A tyrosine on a short helix of the molecular chaperone Tir, from Burkholderiales, marks the site studied here. Around it lie several acidic side chains and a patch of valines, leucine and isoleucine. All structures and outcomes that follow are computed, not measured.

The target sequence is MSRDRYVQLIGEVCSVVGLSDPDYIVETGAIEVEGFYIRFDHYEEKDPNGLYLTFHFGSVTAGRTLAVFRLMLEANLLIYAIDQAQMAVDSETGTAVLLVYLTMGEDLTGESLVGICNHYIEHGRYWQNNILQGTDEMFEGIASGNFNWIRA

The starting design, a 94-residue minibinder, is GRRRDRKWRLAPDVEFEEEDGWIDVSVQDPRDLDDVDEDEEDLVREILEEVERQAERRYPDADFDFDYDDFSRSSEERNGSERIYLYARIRIRR

Predicted starting complex, target first:
Amino acid sequence: MSRDRYVQLIGEVCSVVGLSDPDYIVETGAIEVEGFYIRFDHYEEKDPNGLYLTFHFGSVTAGRTLAVFRLMLEANLLIYAIDQAQMAVDSETGTAVLLVYLTMGEDLTGESLVGICNHYIEHGRYWQNNILQGTDEMFEGIASGNFNWIRA
Amino acid sequence: GRRRDRKWRLAPDVEFEEEDGWIDVSVQDPRDLDDVDEDEEDLVREILEEVERQAERRYPDADFDFDYDDFSRSSEERNGSERIYLYARIRIRR
Repeated sequence: MSRDRYVQLIGEVCSVVGLSDPDYIVETGAIEVEGFYIRFDHYEEKDPNGLYLTFHFGSVTAGRTLAVFRLMLEANLLIYAIDQAQMAVDSETGTAVLLVYLTMGEDLTGESLVGICNHYIEHGRYWQNNILQGTDEMFEGIASGNFNWIRA
Repeated sequence: GRRRDRKWRLAPDVEFEEEDGWIDVSVQDPRDLDDVDEDEEDLVREILEEVERQAERRYPDADFDFDYDDFSRSSEERNGSERIYLYARIRIRR
């Protein structure tokens, strides 16, 4: 049963990072890593083999919404599409999130899942510091489409 | 980077549900009340400060009176841990 696989993966994650209550994560999905809120979700009936990660990167500075949304769409095309991931916006709050889909295959381990989370946390730090919340001068310098360094 | 240098922690499970100028705010905190050093009032204040930060992110254009005294509190034993639960219904203005 793929719910058992999800529970096993969460247990492995907790073992890798030293968290003592995997049942809390199974119940709520709620984790914080270096100040970034992450949600783990598993939908046994809808998608039993899927694992959904939501990384909350933060709010968009007022007045740059269209430009930021354009960059998010460009990043989806140039970076995240191959990752089975996508930037999105919480419609109620305007908060930028990264949605990542993983198949819970035999090769996905607690250690690899921790690595995936840490990888996207680095993306979140770049988005937050340089695009979502930076000055207009800094933002306009980046808006020339220089996402190639994110992939490095 | 080294994985054990990254700060992973359990996060409060905070839910907001908006209806007709109000939000219902529900919180489950992962800490075991028997294991924390703080007294309960200090713990609740710490939790609600985080909830307020989350509310400000979720509703950045709204004004709301985030009054810590409006939160009802209860606790429940889950898997050998005593967890705190907080709930309030808060008016928001846009």

The first mutant of the binder is R6I/R58K. Arg6, in a loop near the N-terminus, forms salt bridges with the target's Glu34 and Glu122, while helical Arg58 pairs with its Glu92. The pair of edits yields a binder predicted to match the start, which is retained. Ile6 still rests on the target's Glu34 and Asn118, and Lys58 preserves the Glu92 bridge, so the charge at position 6 appears dispensable.

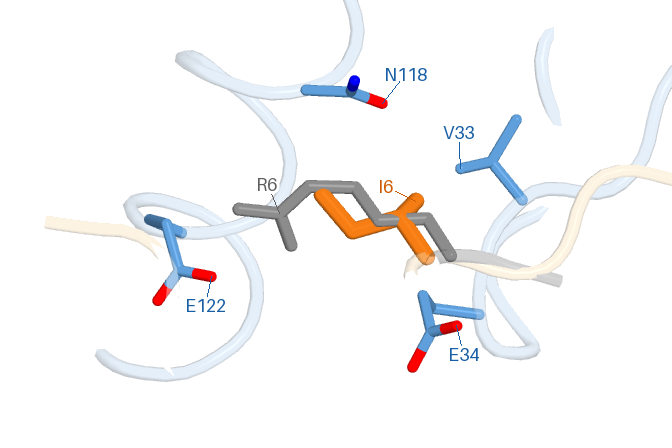
R6I beside target Glu34, Asn118 and Glu122, with the old side chain gray, the new one orange and target residues blue. Each close-up shows one of several predicted models, with close polar atoms joined by dashes; only those that persist from model to model count as bonds in the text.

Q28T alters a strand glutamine that lies against the target's Tyr24 and hydrogen-bonds to its Glu27. This variant loses predicted affinity. Threonine keeps a backbone hydrogen bond to Tyr24 but neither side-chain contact, probably because it is too short to cover the ring.

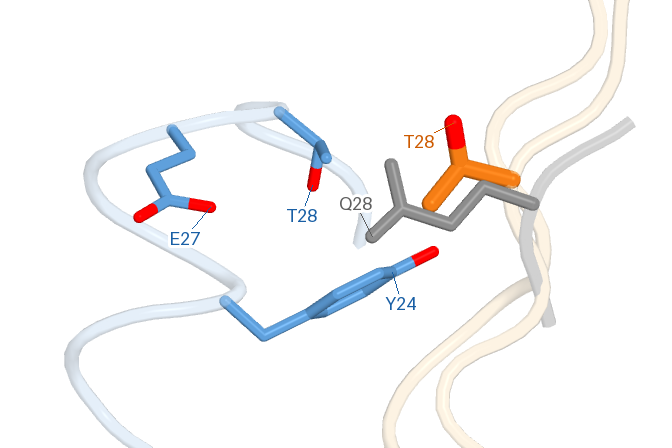
Q28T with target Tyr24, Glu27 and Thr28.

In L10A/Y59E, loop residue Leu10 starts out against the target's Leu19, Tyr24 and Ile25, while Tyr59 only grazes its Glu92 and Thr93. The mutant is expected to stick less well than the start. Ala10 reaches only Tyr24, and Glu59 finds no lasting partner. Lost hydrophobic contact is a plausible cause, though either edit could contribute.

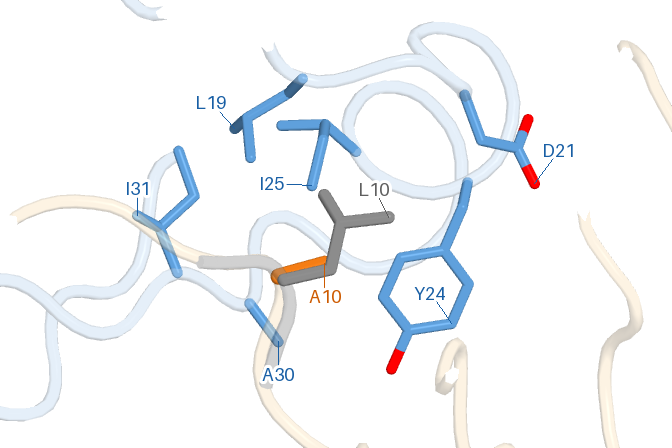
L10A with target Leu19, Tyr24 and Ile25.

R3Q/R6Q replaces two loop arginines, one brushing the target's Val16 and Asn118, the other bridging to its Glu34 and Glu122. The target is predicted to associate about as readily as before. Gln3 settles on the target's Gly115 and Asn118, and Gln6 on Glu34 and Asn118. Again the bridges seem expendable, perhaps because water competes for exposed charges.

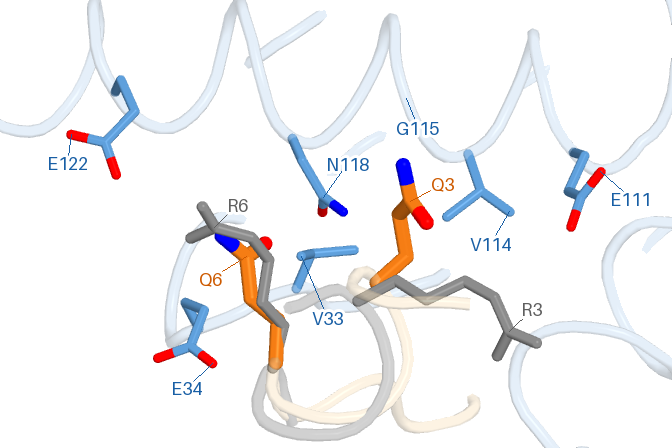
R3Q/R6Q with target Glu34, Gly115, Asn118 and Glu122.

Q54R changes a helix residue with no persistent target contact. The modelled interface is about as strong as before, and the start remains the best design so far. The arginine likewise finds no partner.

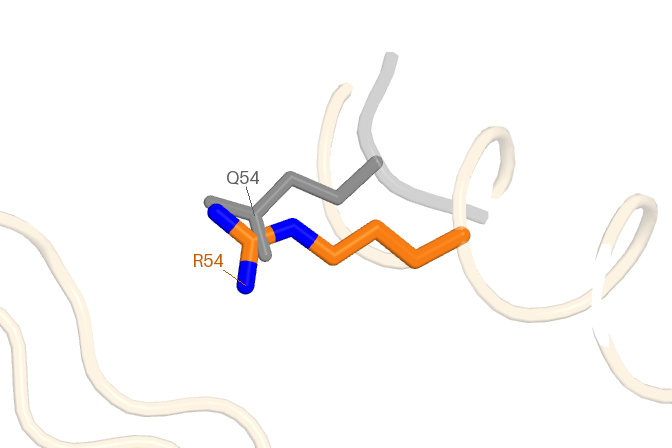
Q54R, with no target residue near enough to be drawn.

W8V replaces a loop tryptophan nestled among the target's Val13, Val17, Ile31, Val33, Val114 and Cys117 and hydrogen-bonded to its Asn118. The edit yields a predicted looser binder. Valine touches only Val17 and Val33, and presumably leaves much of this hydrophobic pocket empty.

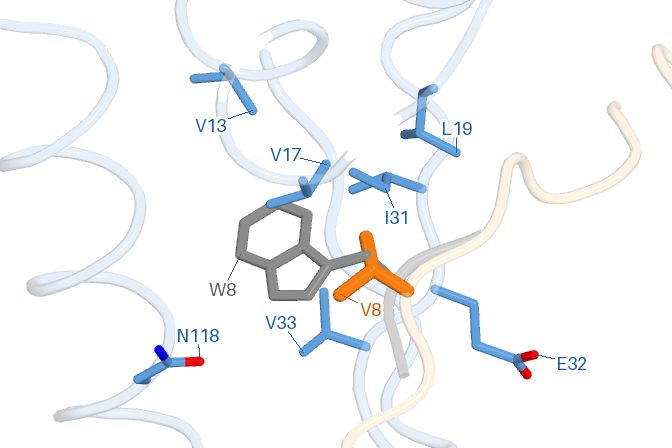
W8V with target Val13, Val17, Ile31, Val33 and Asn118.

R9H concerns the next loop residue, which holds the target's Glu32 by both a salt bridge and a backbone-to-backbone hydrogen bond. The variant keeps its predicted affinity but is not adopted. Histidine retains only the backbone bond, suggesting that the main chain matters more here than the charge.

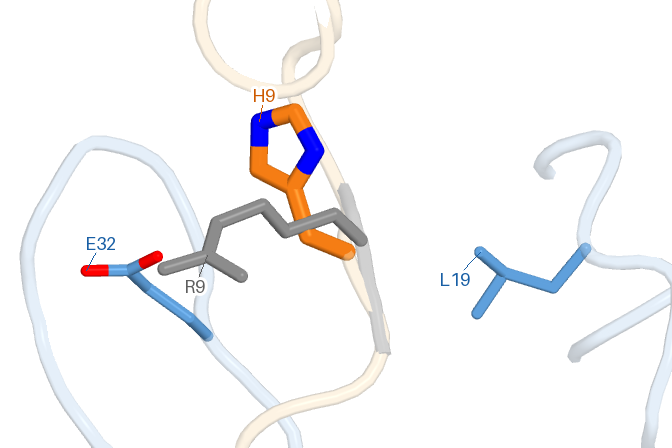
R9H with target Leu19 and Glu32.

D29N/Q54R combines an edit at strand residue Asp29, which skims the target's Tyr24, with the earlier one at the unengaged Gln54. This mutant is predicted to stick better than the start and becomes the best design so far. Asn29 still only skims Tyr24 and Arg54 grazes the target's Tyr37, while binder Ser81 gains a hydrogen bond to the target's Asp21. Since Q54R alone was neutral, D29N or the combination seems responsible. Removing a negative charge may suit this acidic surface, but the edited residues' contacts do not explain the gain.

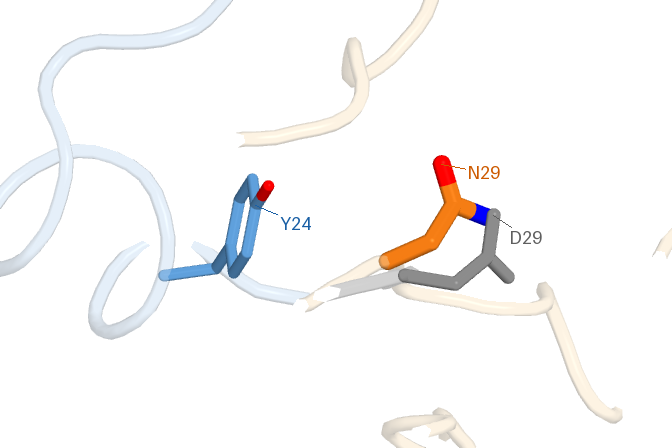
D29N with target Tyr24.

W8V is now applied to this new background, where Trp8 occupies the same pocket. The target is expected to associate less readily than with the best design so far. Val8 touches the target's Val17, Leu19, Ile31 and Val33 but misses Val13, Val114 and Cys117, so hydrophobicity without bulk seems insufficient.

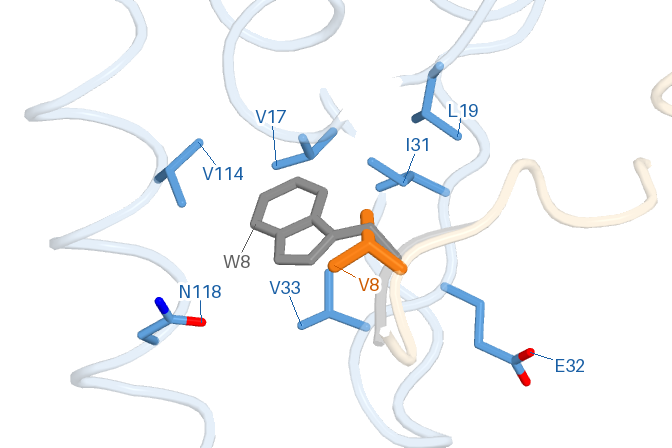
W8V with target Val17, Leu19, Ile31, Val33 and Val114.

L10K/R83K alters Leu10, on the target's Leu19, Tyr24 and Ile25, and strand residue Arg83, which lies on Tyr24 and bridges to both Asp21 and Glu27. The modelled interface weakens. Lys10 hydrogen-bonds to the target's Ser20 but leaves Leu19, and Lys83 keeps only the Glu27 bridge. Either loss could be to blame.

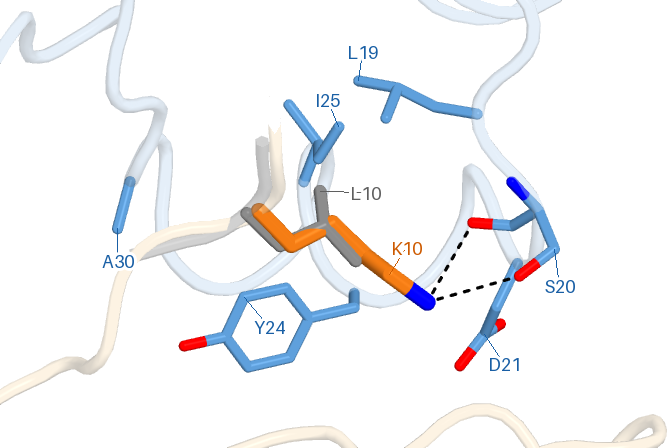
L10K with target Leu19, Ser20, Tyr24 and Ile25.

D13P replaces a strand aspartate whose backbone hydrogen-bonds to the target's Tyr24, and whose side chain meets its Thr28 and pairs with its Arg39. The result is a far looser binder by prediction. No reliable bound arrangement emerges, so the new contacts are unknown. Proline lacks an amide hydrogen and restricts the backbone, which could break the bond to Tyr24 or distort the strand.

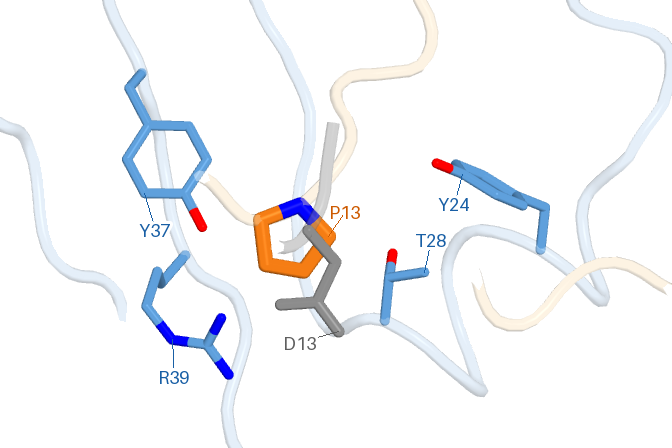
D13P with target Tyr24, Thr28, Tyr37 and Arg39.

R9K/R58N edits the arginines that pair with the target's Glu32 and Glu92, respectively. The variant loses predicted affinity. Lys9 keeps the backbone bond without the salt bridge, and Asn58 loses steady contact altogether. Because histidine was tolerated at 9 and lysine at 58, suspicion falls on the lost Glu92 bridge, though neither edit is tested alone.

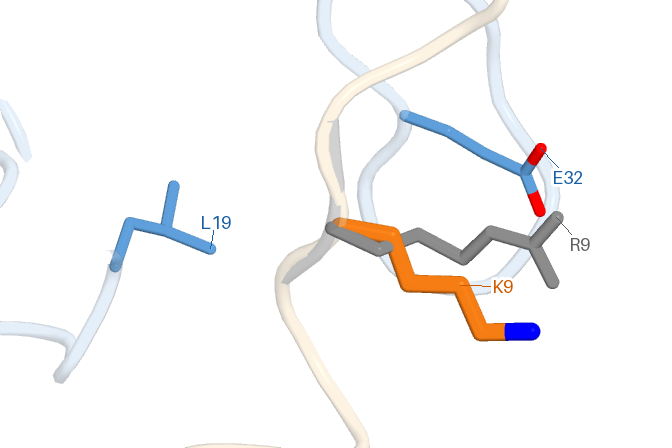
R9K with target Leu19 and Glu32.

W8V/Q28L changes both the pocket tryptophan and the glutamine lying on the target's Tyr24. The mutant is expected to stick less well than the best design so far. Leu28 preserves the Tyr24 contacts, whereas Val8 again fills only part of the pocket, which could by itself account for the decline.

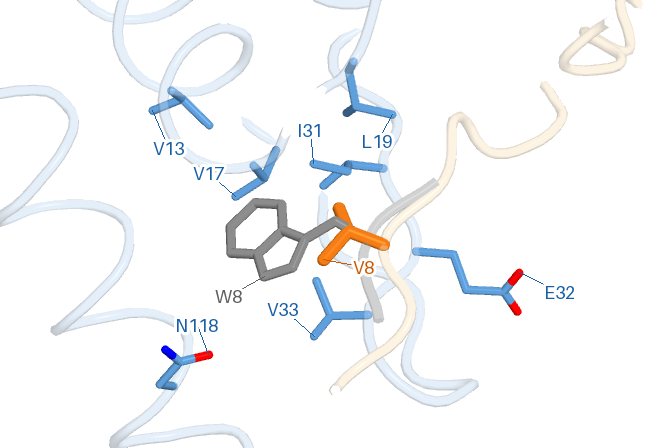
W8V with target Val13, Val17, Leu19, Ile31 and Val33.

L10Y returns to the leucine that sits on the target's Leu19, Tyr24 and Ile25. The target is predicted to associate far more readily, and this mutant becomes the best design so far. Tyr10 lies against Leu19, Asp21 and Tyr24 and hydrogen-bonds to the backbone of the target's Ser20 and Asp21, while binder Asp32 also engages Ser20. The ring probably preserves leucine's nonpolar contact while its hydroxyl ties down the target's loop.

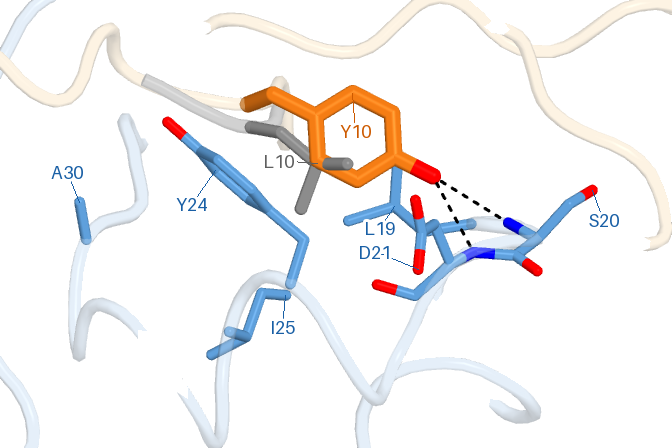
L10Y with target Leu19, Ser20, Asp21 and Tyr24.

Q28L/R83Y edits two residues touching the target's Tyr24, of which Arg83 also bridges to its Asp21 and Glu27. The modelled interface weakens greatly. Leu28 keeps its contacts, while Tyr83 touches Tyr24 and hydrogen-bonds to Asp21 but forms no salt bridge. Binder Asp32 also releases the target's Ser20. The lost charge is the likelier cause.

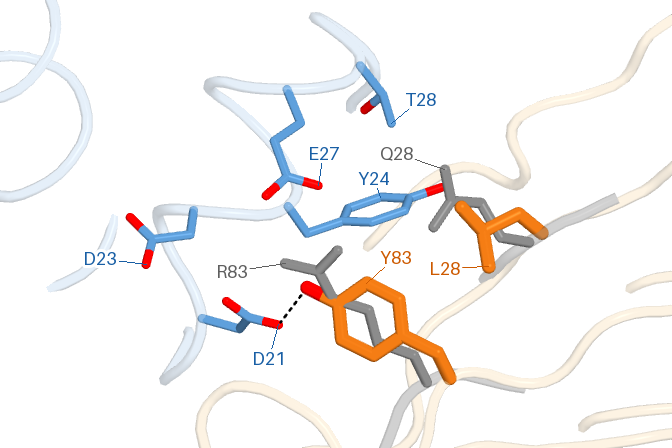
Q28L/R83Y with target Asp21, Tyr24 and Glu27.

Q28L alone replaces the glutamine on the target's Tyr24. It yields a binder computed to be on a par with the best design so far, which stays in place. Leucine keeps both the backbone bond and the contact with the ring. Set beside threonine, this suggests that reach matters more than polarity here.

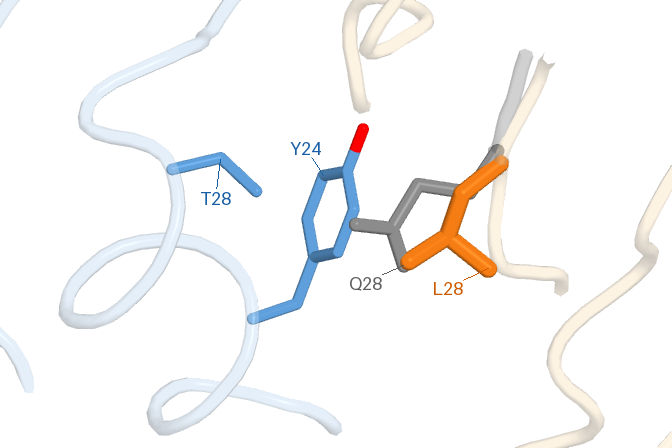
Q28L with target Tyr24 and Thr28.

Y10N/R57H alters the tyrosine holding the target's Leu19 to Asp21 loop and a helical arginine resting on its Thr93. The variant loses predicted affinity. His57 still meets Thr93, but Asn10 touches only Tyr24, so the lost ring and hydrogen bonds are the more probable cause.

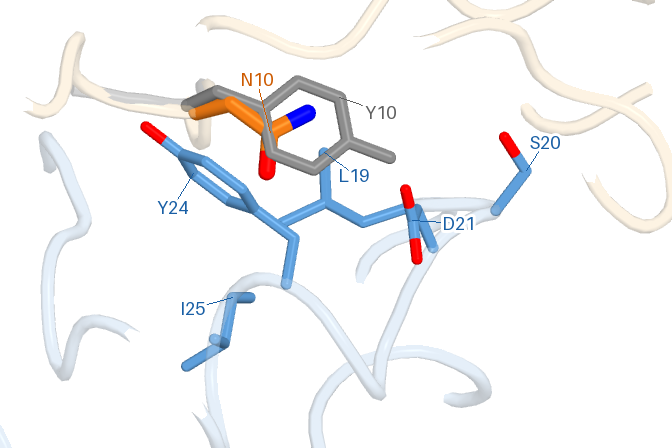
Y10N with target Leu19, Ser20, Asp21 and Tyr24.

R83Y alone replaces the arginine spanning the target's Asp21 and Glu27. This mutant is expected to stick far less well than the best design so far. Tyr83 again offers a hydrogen bond and packing in place of two salt bridges, which evidently is poor compensation. This edit suffices to explain the large decline of Q28L/R83Y.

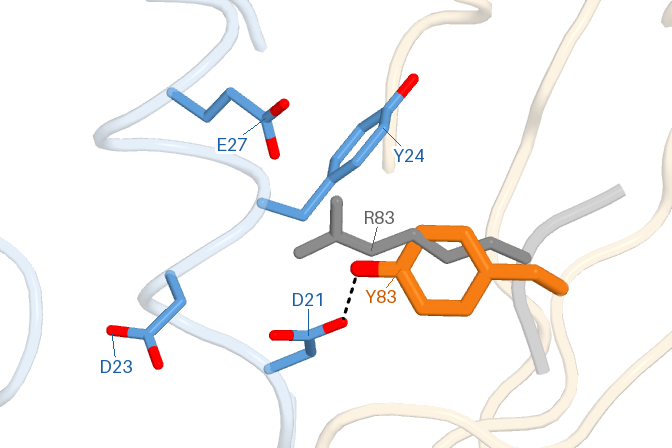
R83Y with target Asp21, Tyr24 and Glu27.

The best design overall carries L10Y/D29N/Q54R. It is predicted to bind far better than the start, with a confidently modelled interface.

Its sequence is GRRRDRKWRYAPDVEFEEEDGWIDVSVQNPRDLDDVDEDEEDLVREILEEVERRAERRYPDADFDFDYDDFSRSSEERNGSERIYLYARIRIRR

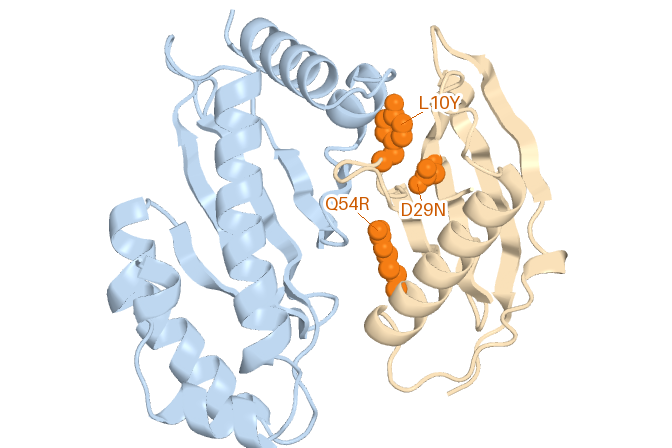
The final complex, with the target pale blue, the binder pale orange and the side chains changed from the start as orange spheres.

The predictions favor a binder anchored at three positions. Position 8 calls for a large hydrophobic side chain, here tryptophan, to fill the target's pocket from Val13 to Cys117. Position 10 does best with tyrosine, which covers the target's Leu19 and Tyr24 and bonds to the loop between them. Position 83 favors arginine, which pairs with both Asp21 and Glu27 of the target.

In support, they favor glutamine or leucine at 28 to cover the target's Tyr24, probably a positive charge at 58 for its Glu92, and Asn29 together with Arg54. Binder positions 3, 6 and 9 tolerate the loss of arginine. The changes to avoid are valine at 8, proline at 13, threonine at 28, tyrosine at 83 and, judging from paired edits, a small or charged side chain at 10.